The starting design is a nanobody of 120 residues that has no well-defined place, in the model, on its target, a DUF2187 domain-containing protein from Tetragenococcus halophilus. Every structure and every effect on binding described here comes from computation, not experiment.

Target sequence: MIQEKIHVGGLNFDKPKPTVSKKKGIKLGDICRAKSEMFSGWLRCEVVKLYQNAAMVKIIACRNPQDDVVQHELDDVAIVRIRDLTVLKEVS

Starting nanobody: QVKLQQSGGGLVQPGGSLRLSCAASESLSKFYAVGWYRQAPGNQRELVATILLGGTLDYADSVKGRFTISRDNAKNTVYLQMNNLEPGDTAVYYCNLGKLKGYGHTIDYWGQGTQVTVSS

This is the structural model for those sequences.
Amino acid sequence: MIQEKIHVGGLNFDKPKPTVSKKKGIKLGDICRAKSEMFSGWLRCEVVKLYQNAAMVKIIACRNPQDDVVQHELDDVAIVRIRDLTVLKEVS
Amino acid sequence: QVKLQQSGGGLVQPGGSLRLSCAASESLSKFYAVGWYRQAPGNQRELVATILLGGTLDYADSVKGRFTISRDNAKNTVYLQMNNLEPGDTAVYYCNLGKLKGYGHTIDYWGQGTQVTVSS
């Protein structure tokens, strides 16, 4: 009955390949510390999209409280360079 | 609803140049990413070039030094200048604008696509 509705709105044009950055092994879902010129302090964040040399991250916390305004203006999302990300690893 | 109108493209010999355009119905300042992807037959769509929030430029390694992305905010238009074209650049090129939807969600808008063919 319902046959082709999954091609509307939910298209996989941007289906992110599971991409690991060669330089740092960064992958989707990683929790990272980040620097960005849009913020005065570093960010604790989660990687949600990967580009060639950049990532979109979801901001979990800003070290500098003044950056909370910028975080809110960006709906908790920032674009950062992969070279400015450091994966925060939990002890196994 | 954001509308994207692509122009440019066509057939060109190796070593040639083309300029692609993508005009948006809204200010480009509303998007965290404005850029170009391409898809050759039998391949997945791949990033070519994007301008990210804050002005960061991100290029696929295969096009660095040959392609230049730029934007004209007054015209709400993003451009891709493609120089020294190679047969491997043959693909349908799509402009893509990424917008934040709130609550950590995103939405992408795609142009209609334009064919670029590099053939001797």

Residues are numbered sequentially along each chain, without an antibody numbering scheme. Every replacement is made in the binder, on the best design so far.

## Step 1: Position 108

Asp108 in CDR3, which has no assignable partner yet, changes to His. Predicted binding worsens. The variant's placement is also uncertain, so contacts cannot explain the loss.

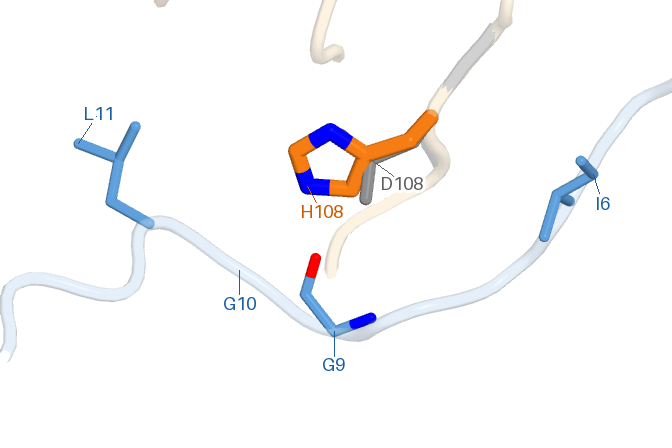
Asp108 to His near target Ile6, Gly9, Gly10 and Leu11, with the old binder laid onto the new pose; the old side chain is gray, the new orange and the target blue. Here and below, any dashes link polar atoms that lie close in one sampled model; the text follows the consensus of the predictions, so the two can differ.

## Step 2: Position 32

Tyr32 in CDR1, likewise without known contacts, changes to Trp. With Trp in place, the binder is predicted to bind less well. The larger ring brings no settled pose, and the starting design stays.

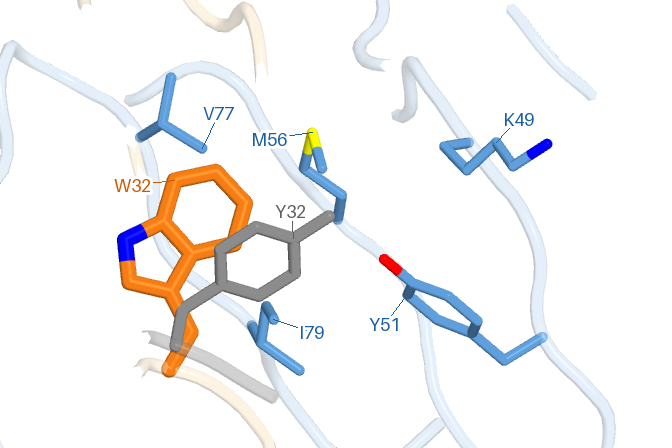
Tyr32 to Trp, with target Lys49, Tyr51, Met56, Val77 and Ile79.

## Step 3: Position 50

Thr50 in CDR2, its partners unknown, changes to Arg. If tested, this variant is expected to come out behind the starting design. Its position on the target remains unresolved, leaving the cause open.

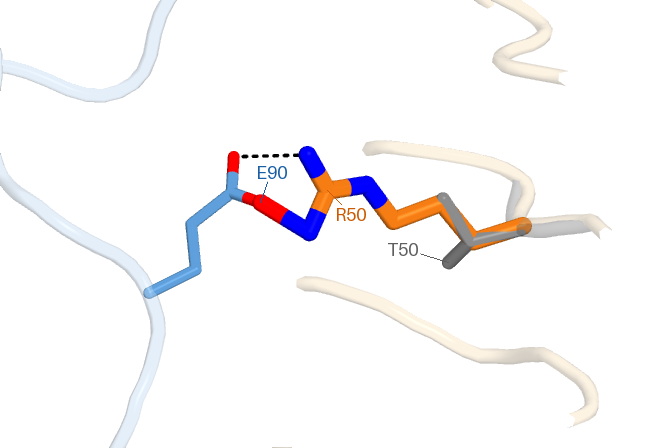
Thr50 to Arg near target Glu90, with the old binder laid onto the new pose.

## Step 4: Position 108

Asp108, still unplaced, changes to Pro. The variant is predicted to underperform the starting design. Proline removes a charge and restricts the backbone, but without a reliable pose neither can be blamed.

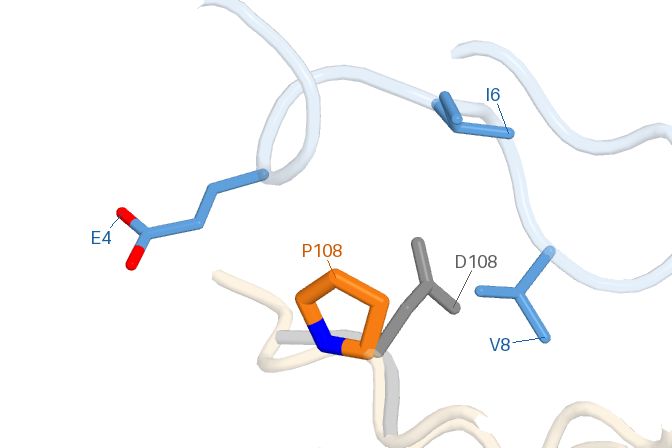
Asp108 to Pro near target Glu4, Ile6 and Val8, with the old binder laid onto the new pose.

## Step 5: Position 56

Thr56 in CDR2, with no established contacts, changes to Ile. Predicted binding improves greatly. The binder now takes a definite position, with Ile56 against Ile79, Val80 and Arg81 of a target strand. Exchanging a hydroxyl for hydrocarbon probably supplies a nonpolar anchor there. Ile56 is carried forward.

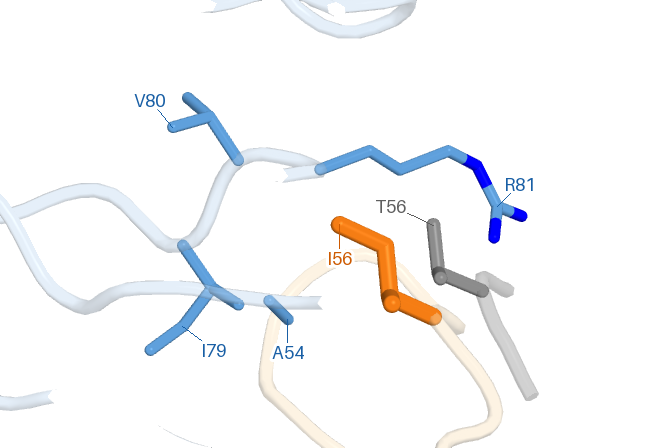
Thr56 to Ile, with target Ala54, Ile79, Val80 and Arg81.

## Step 6: Positions 58, 104 and 108

This step combines Asp58 to Met, Gly104 to Leu and Asp108 to Tyr. Asp58 in CDR2 hydrogen-bonds to the backbone of target Gln52 and Asn53. In CDR3, Gly104 grazes target Val48, Met56 and Val77, while Asp108 forms a salt bridge with target Lys15.

The binder is expected to bind far less well, and its pose becomes uncertain. Losing both carboxylates may be responsible, though the three replacements cannot be separated. None is kept.

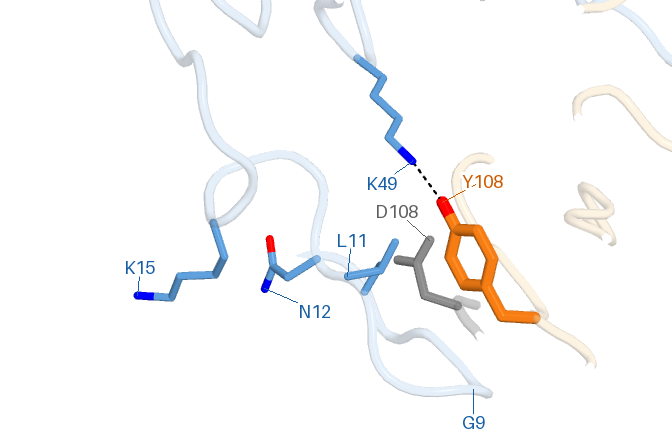
Asp108 to Tyr, with target Gly9, Leu11, Asn12, Lys15 and Lys49.

## Step 7: Position 104

Gly104, at the fringe of target Val48, Met56 and Val77, changes to Trp. In a test, the variant would be expected to fall behind the best design so far. The ring lies against target Val48 and Lys58, and the pose shifts. Its bulk may disturb the fit more than the added contact repays, and Gly104 stays.

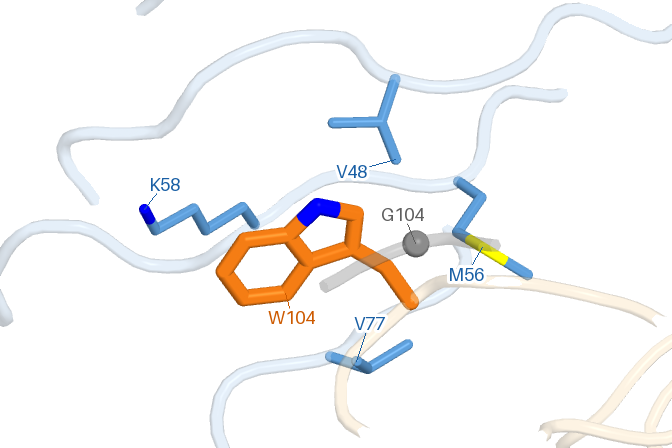
Gly104 to Trp, with target Val48, Met56, Lys58 and Val77.

## Step 8: Positions 59, 98 and 105

The replacements are Tyr59 to Leu, Gly98 to Glu and His105 to Asp. Tyr59 in CDR2 only brushes target Gln52 and Asn53, and neither CDR3 residue makes a lasting contact.

The variant is predicted to outperform the best design so far. Glu98 forms salt bridges with target Lys15 and Lys49, and both hydrogen-bonds to and rests against target Tyr51. The backbone of Leu59 bonds to target Gln52, while Asp105 finds no partner. The pose shifts, moving binder Tyr32 onto target Val77 and Ile79. An acid between two lysines is a likely benefit, although this step alone cannot assign credit. All three replacements are carried forward.

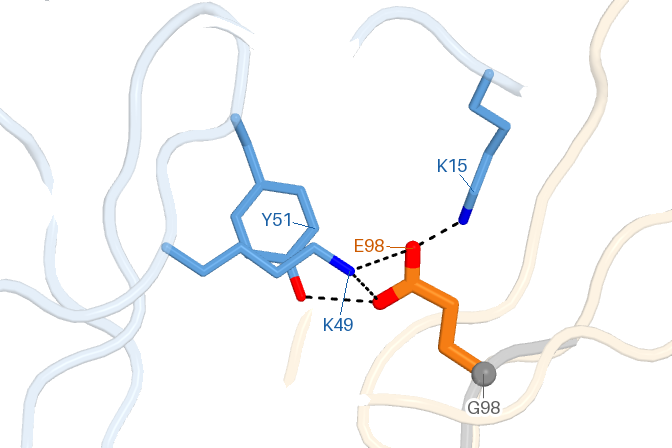
Gly98 to Glu, with target Lys15, Lys49 and Tyr51.

## Step 9: Position 52

Leu52 in CDR2, nestled against target Tyr51 and Ile79, changes to Ile. Computed binding worsens. Ile52 touches target Tyr51 and Ala54, and in the shifted pose both it and binder Ile56 are off Ile79. Branching nearer the backbone apparently fits this patch less well, so Leu52 stays.

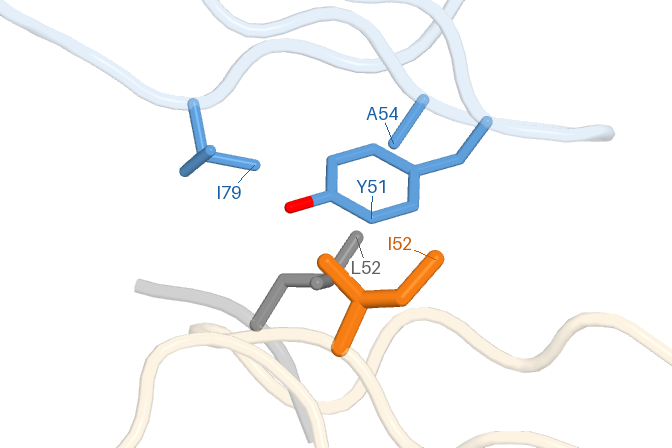
Leu52 to Ile, with target Tyr51, Ala54 and Ile79.

## Step 10: Positions 52, 100 and 104

Leu52 to Val comes with Leu100 to Val and Gly104 to Ser. Leu52 meets target Tyr51 and Ile79, Leu100 in CDR3 covers target Met56 and Val77, and Gly104 skims target Val48, Lys49 and Met56.

With these in place, predicted binding is much weaker, and the model no longer places the binder reliably. Shortening both leucines may strip away nonpolar contact, but Ser104 could also contribute. The set is dropped.

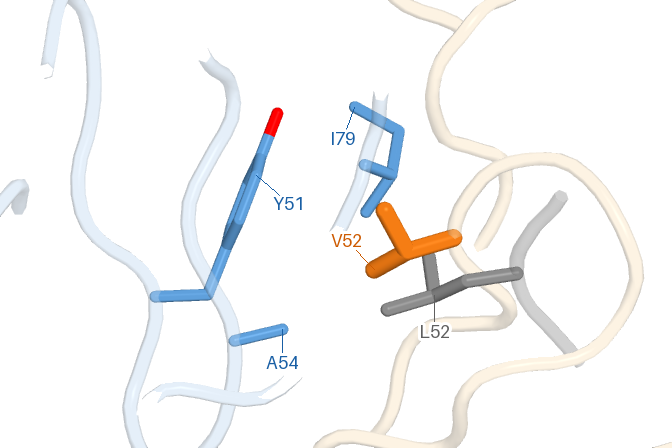
Leu52 to Val, with target Tyr51, Ala54 and Ile79.

## Step 11: Position 58

Asp58 changes to Ala. The aspartate hydrogen-bonds to the backbone of target Gln52 and Asn53, and also to the Asn53 side chain. If tested, the variant is expected to finish far behind the best design so far. Ala58 hardly reaches that loop, and a new backbone bond from binder Leu57 to Asn53 does not compensate. The carboxylate, which is retained, appears to be a principal anchor.

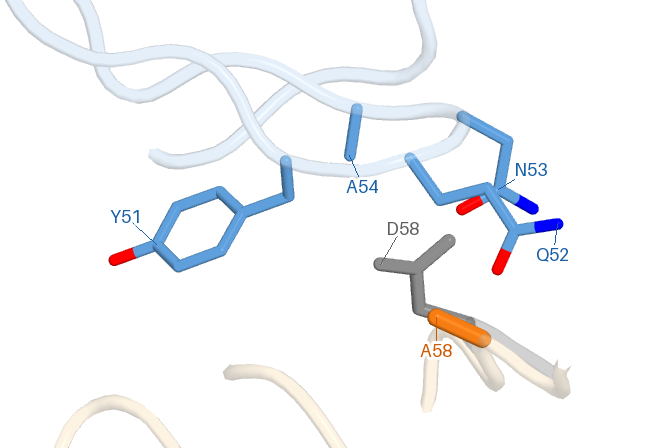
Asp58 to Ala, with target Tyr51, Gln52, Asn53 and Ala54.

## Step 12: Position 59

Leu59, whose backbone bonds to target Gln52, changes to Arg. The variant is predicted to perform like the best design so far. The bond persists, probably because it needs no particular side-chain group. Leu59 stays.

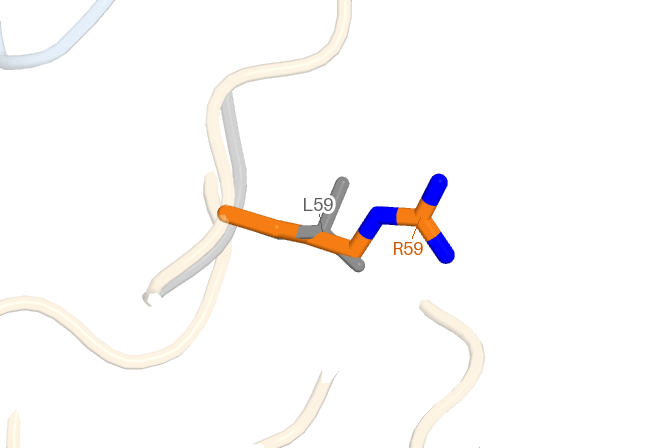
Leu59 to Arg, with no target residue close enough to be drawn.

## Step 13: Position 59

Leu59, with that same bond to target Gln52, now changes to Val. Predicted binding holds. The backbone bond again survives, suggesting that this position tolerates quite different sizes and charges. Leu59 remains.

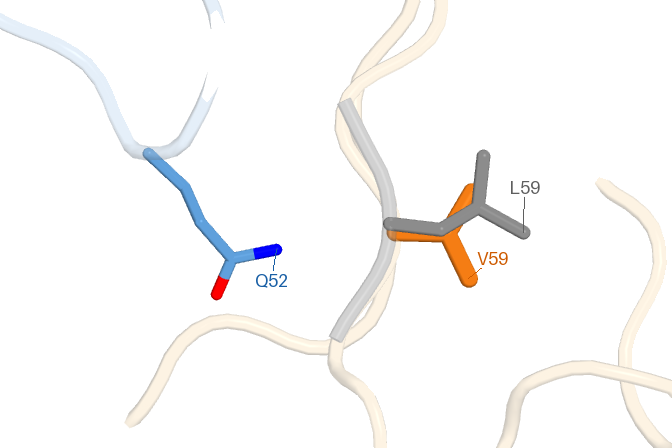
Leu59 to Val, with target Gln52.

## Step 14: Position 98

Glu98, which engages target Lys15, Lys49 and Tyr51, reverts to Gly. The binder is then predicted to bind less well. Glycine makes no lasting contact, the pose shifts, and binder Leu59 loses its bond to target Gln52. This isolates a contribution from Glu98, which seems both to pair with the lysines and to orient the binder. It is retained.

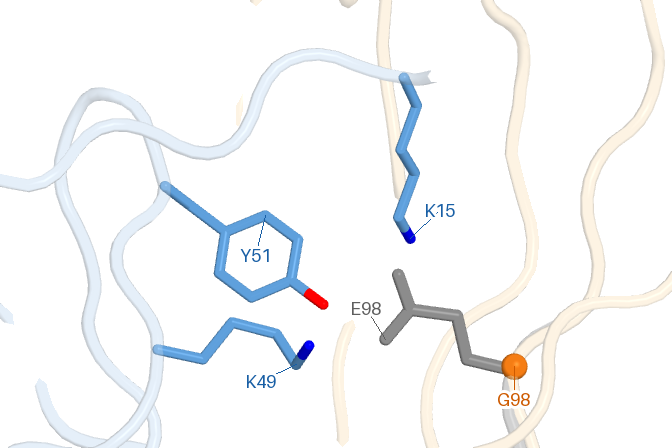
Glu98 to Gly, with target Lys15, Lys49 and Tyr51.

## Step 15: Positions 56, 58 and 103

Ile56 to Asp, Asp58 to Asn and Tyr103 to Glu are made together. Ile56 lies along target Ile79 to Arg81, and Asp58 holds target Gln52 and Asn53. Tyr103 in CDR3 leans on target Lys58, Asp76 and Val77, hydrogen-bonding to Asp76.

In a test, this variant would be expected to trail the best design so far by a wide margin. No dependable pose remains. Acids in place of nonpolar surface are a possible cause, but individual effects are unknown. All three are discarded.

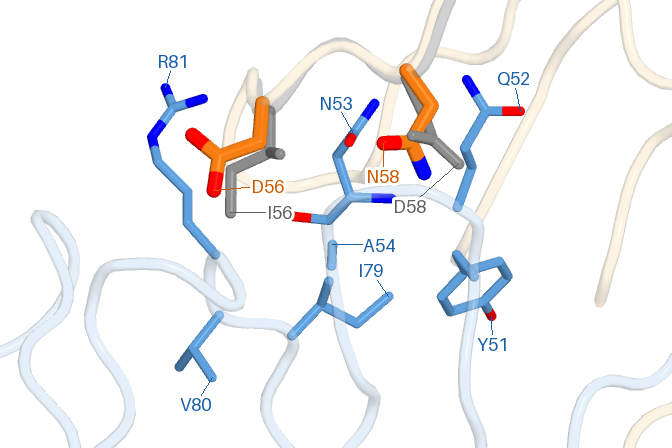
Asp58 to Asn and Ile56 to Asp, laid onto the earlier design's pose, with target Tyr51 to Ala54 and Ile79 to Arg81.

## Step 16: Positions 32, 53 and 108

This step joins Tyr32 to Trp, Leu53 to Phe and Asp108 to Gly. Tyr32 contacts target Met56, Val77 and Ile79 and hydrogen-bonds to the backbone of target Leu74. Leu53 in CDR2 touches target Ile79, and Asp108 pairs with target Lys15.

The variant is predicted to underperform the best design so far. Trp32 adds target Ala78 but lacks the Leu74 bond, Phe53 moves to target Met38 and Leu74, and Gly108 has no partner. Binder Glu98 also loses its salt bridge to target Lys49. The lost polar pairings may outweigh the added aromatic surface, and the set is not kept.

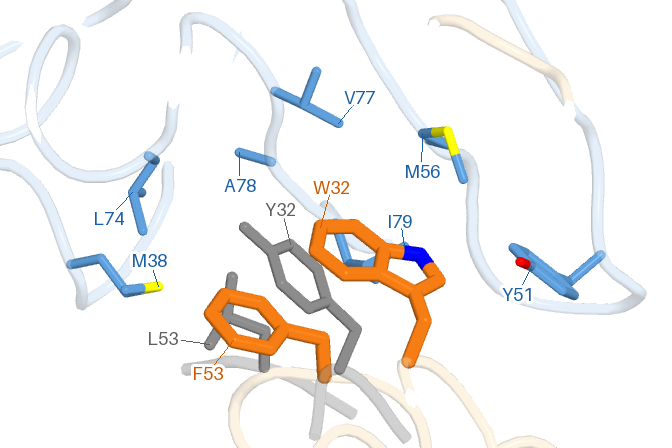
Tyr32 to Trp and Leu53 to Phe, with target Met38, Tyr51, Met56, Leu74 and Val77 to Ile79.

## Step 17: Position 56

Ile56, against target Ile79, Val80 and Arg81, changes to Glu. Predicted binding worsens sharply. Glu56 forms a salt bridge with Arg81 but leaves Ile79 and Val80, and binder Leu53, Leu100 and Tyr103 each lose nonpolar contact. A charge pair seems a poor substitute for covering this strand, so Ile56 stays.

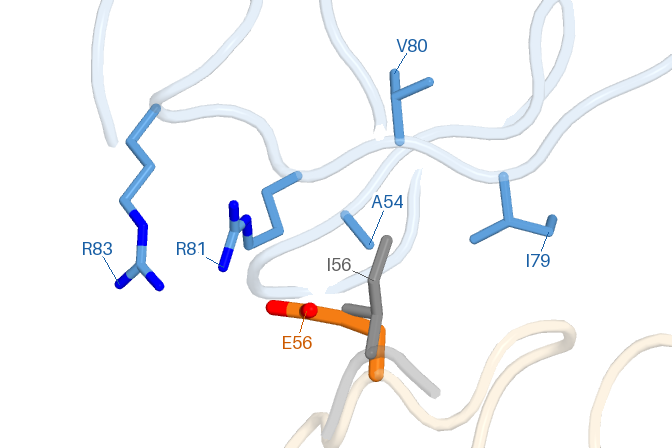
Ile56 to Glu, with target Ala54, Ile79, Val80, Arg81 and Arg83.

## Step 18: Position 32

Tyr32, which rests on target Met56, Val77 and Ile79 and bonds to the backbone of target Leu74, changes to Arg. With Arg in place, the binder is predicted to bind better. Arg32 gives up the ring's packing but hydrogen-bonds to the backbone of both Leu74 and Val77, while binder Leu53 gains target Met38 and Leu74. The guanidinium group probably suits these backbone carbonyls. Arg32 is kept.

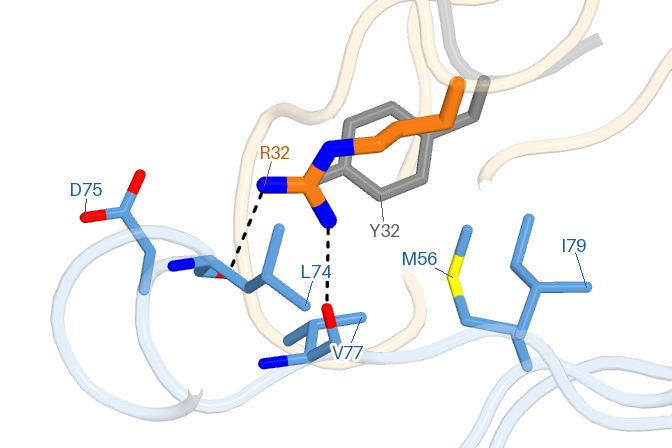
Tyr32 to Arg, with target Met56, Leu74, Asp75, Val77 and Ile79.

## What the target wants

The best design overall carries Arg32, Ile56, Leu59, Glu98 and Asp105. It has a well-defined modelled interface and is predicted to bind far better than the start.

Final nanobody: QVKLQQSGGGLVQPGGSLRLSCAASESLSKFRAVGWYRQAPGNQRELVATILLGGILDLADSVKGRFTISRDNAKNTVYLQMNNLEPGDTAVYYCNLEKLKGYGDTIDYWGQGTQVTVSS

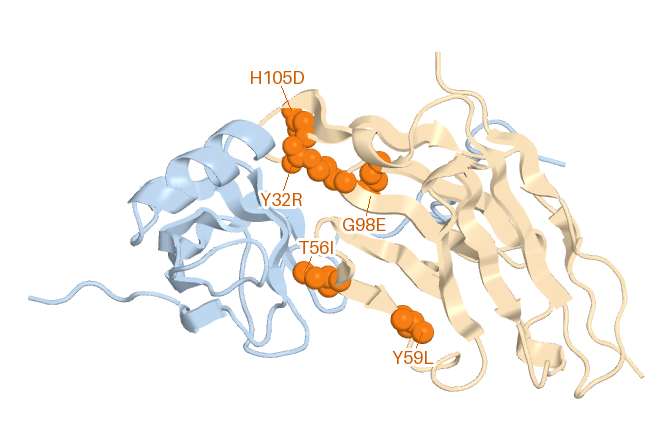
The final complex, with the target pale blue, the binder pale orange and the side chains that differ from the start as orange spheres.

The predictions favor nonpolar cover for the target strand around Ile79, supplied by binder Ile56, Leu52 and Leu53. Binder Leu100 and Tyr103 extend that cover over target Met56 and Val77, although neither is varied alone.

They also favor well-placed polar groups: binder Asp58 at the target's Gln52 and Asn53 loop, Glu98 between target Lys15 and Lys49, and Arg32 at the backbone of target Leu74 and Val77. Binder Asp108 and framework Tyr37 and Trp110 further surround target Lys15. Binder position 59 accepts Leu, Val or Arg, and Asp105 has no demonstrated role.

In the binder, the predictions argue against an acid at 56, Ile at 52, a bulky ring at 104, and removing the carboxylate at 58 or 98.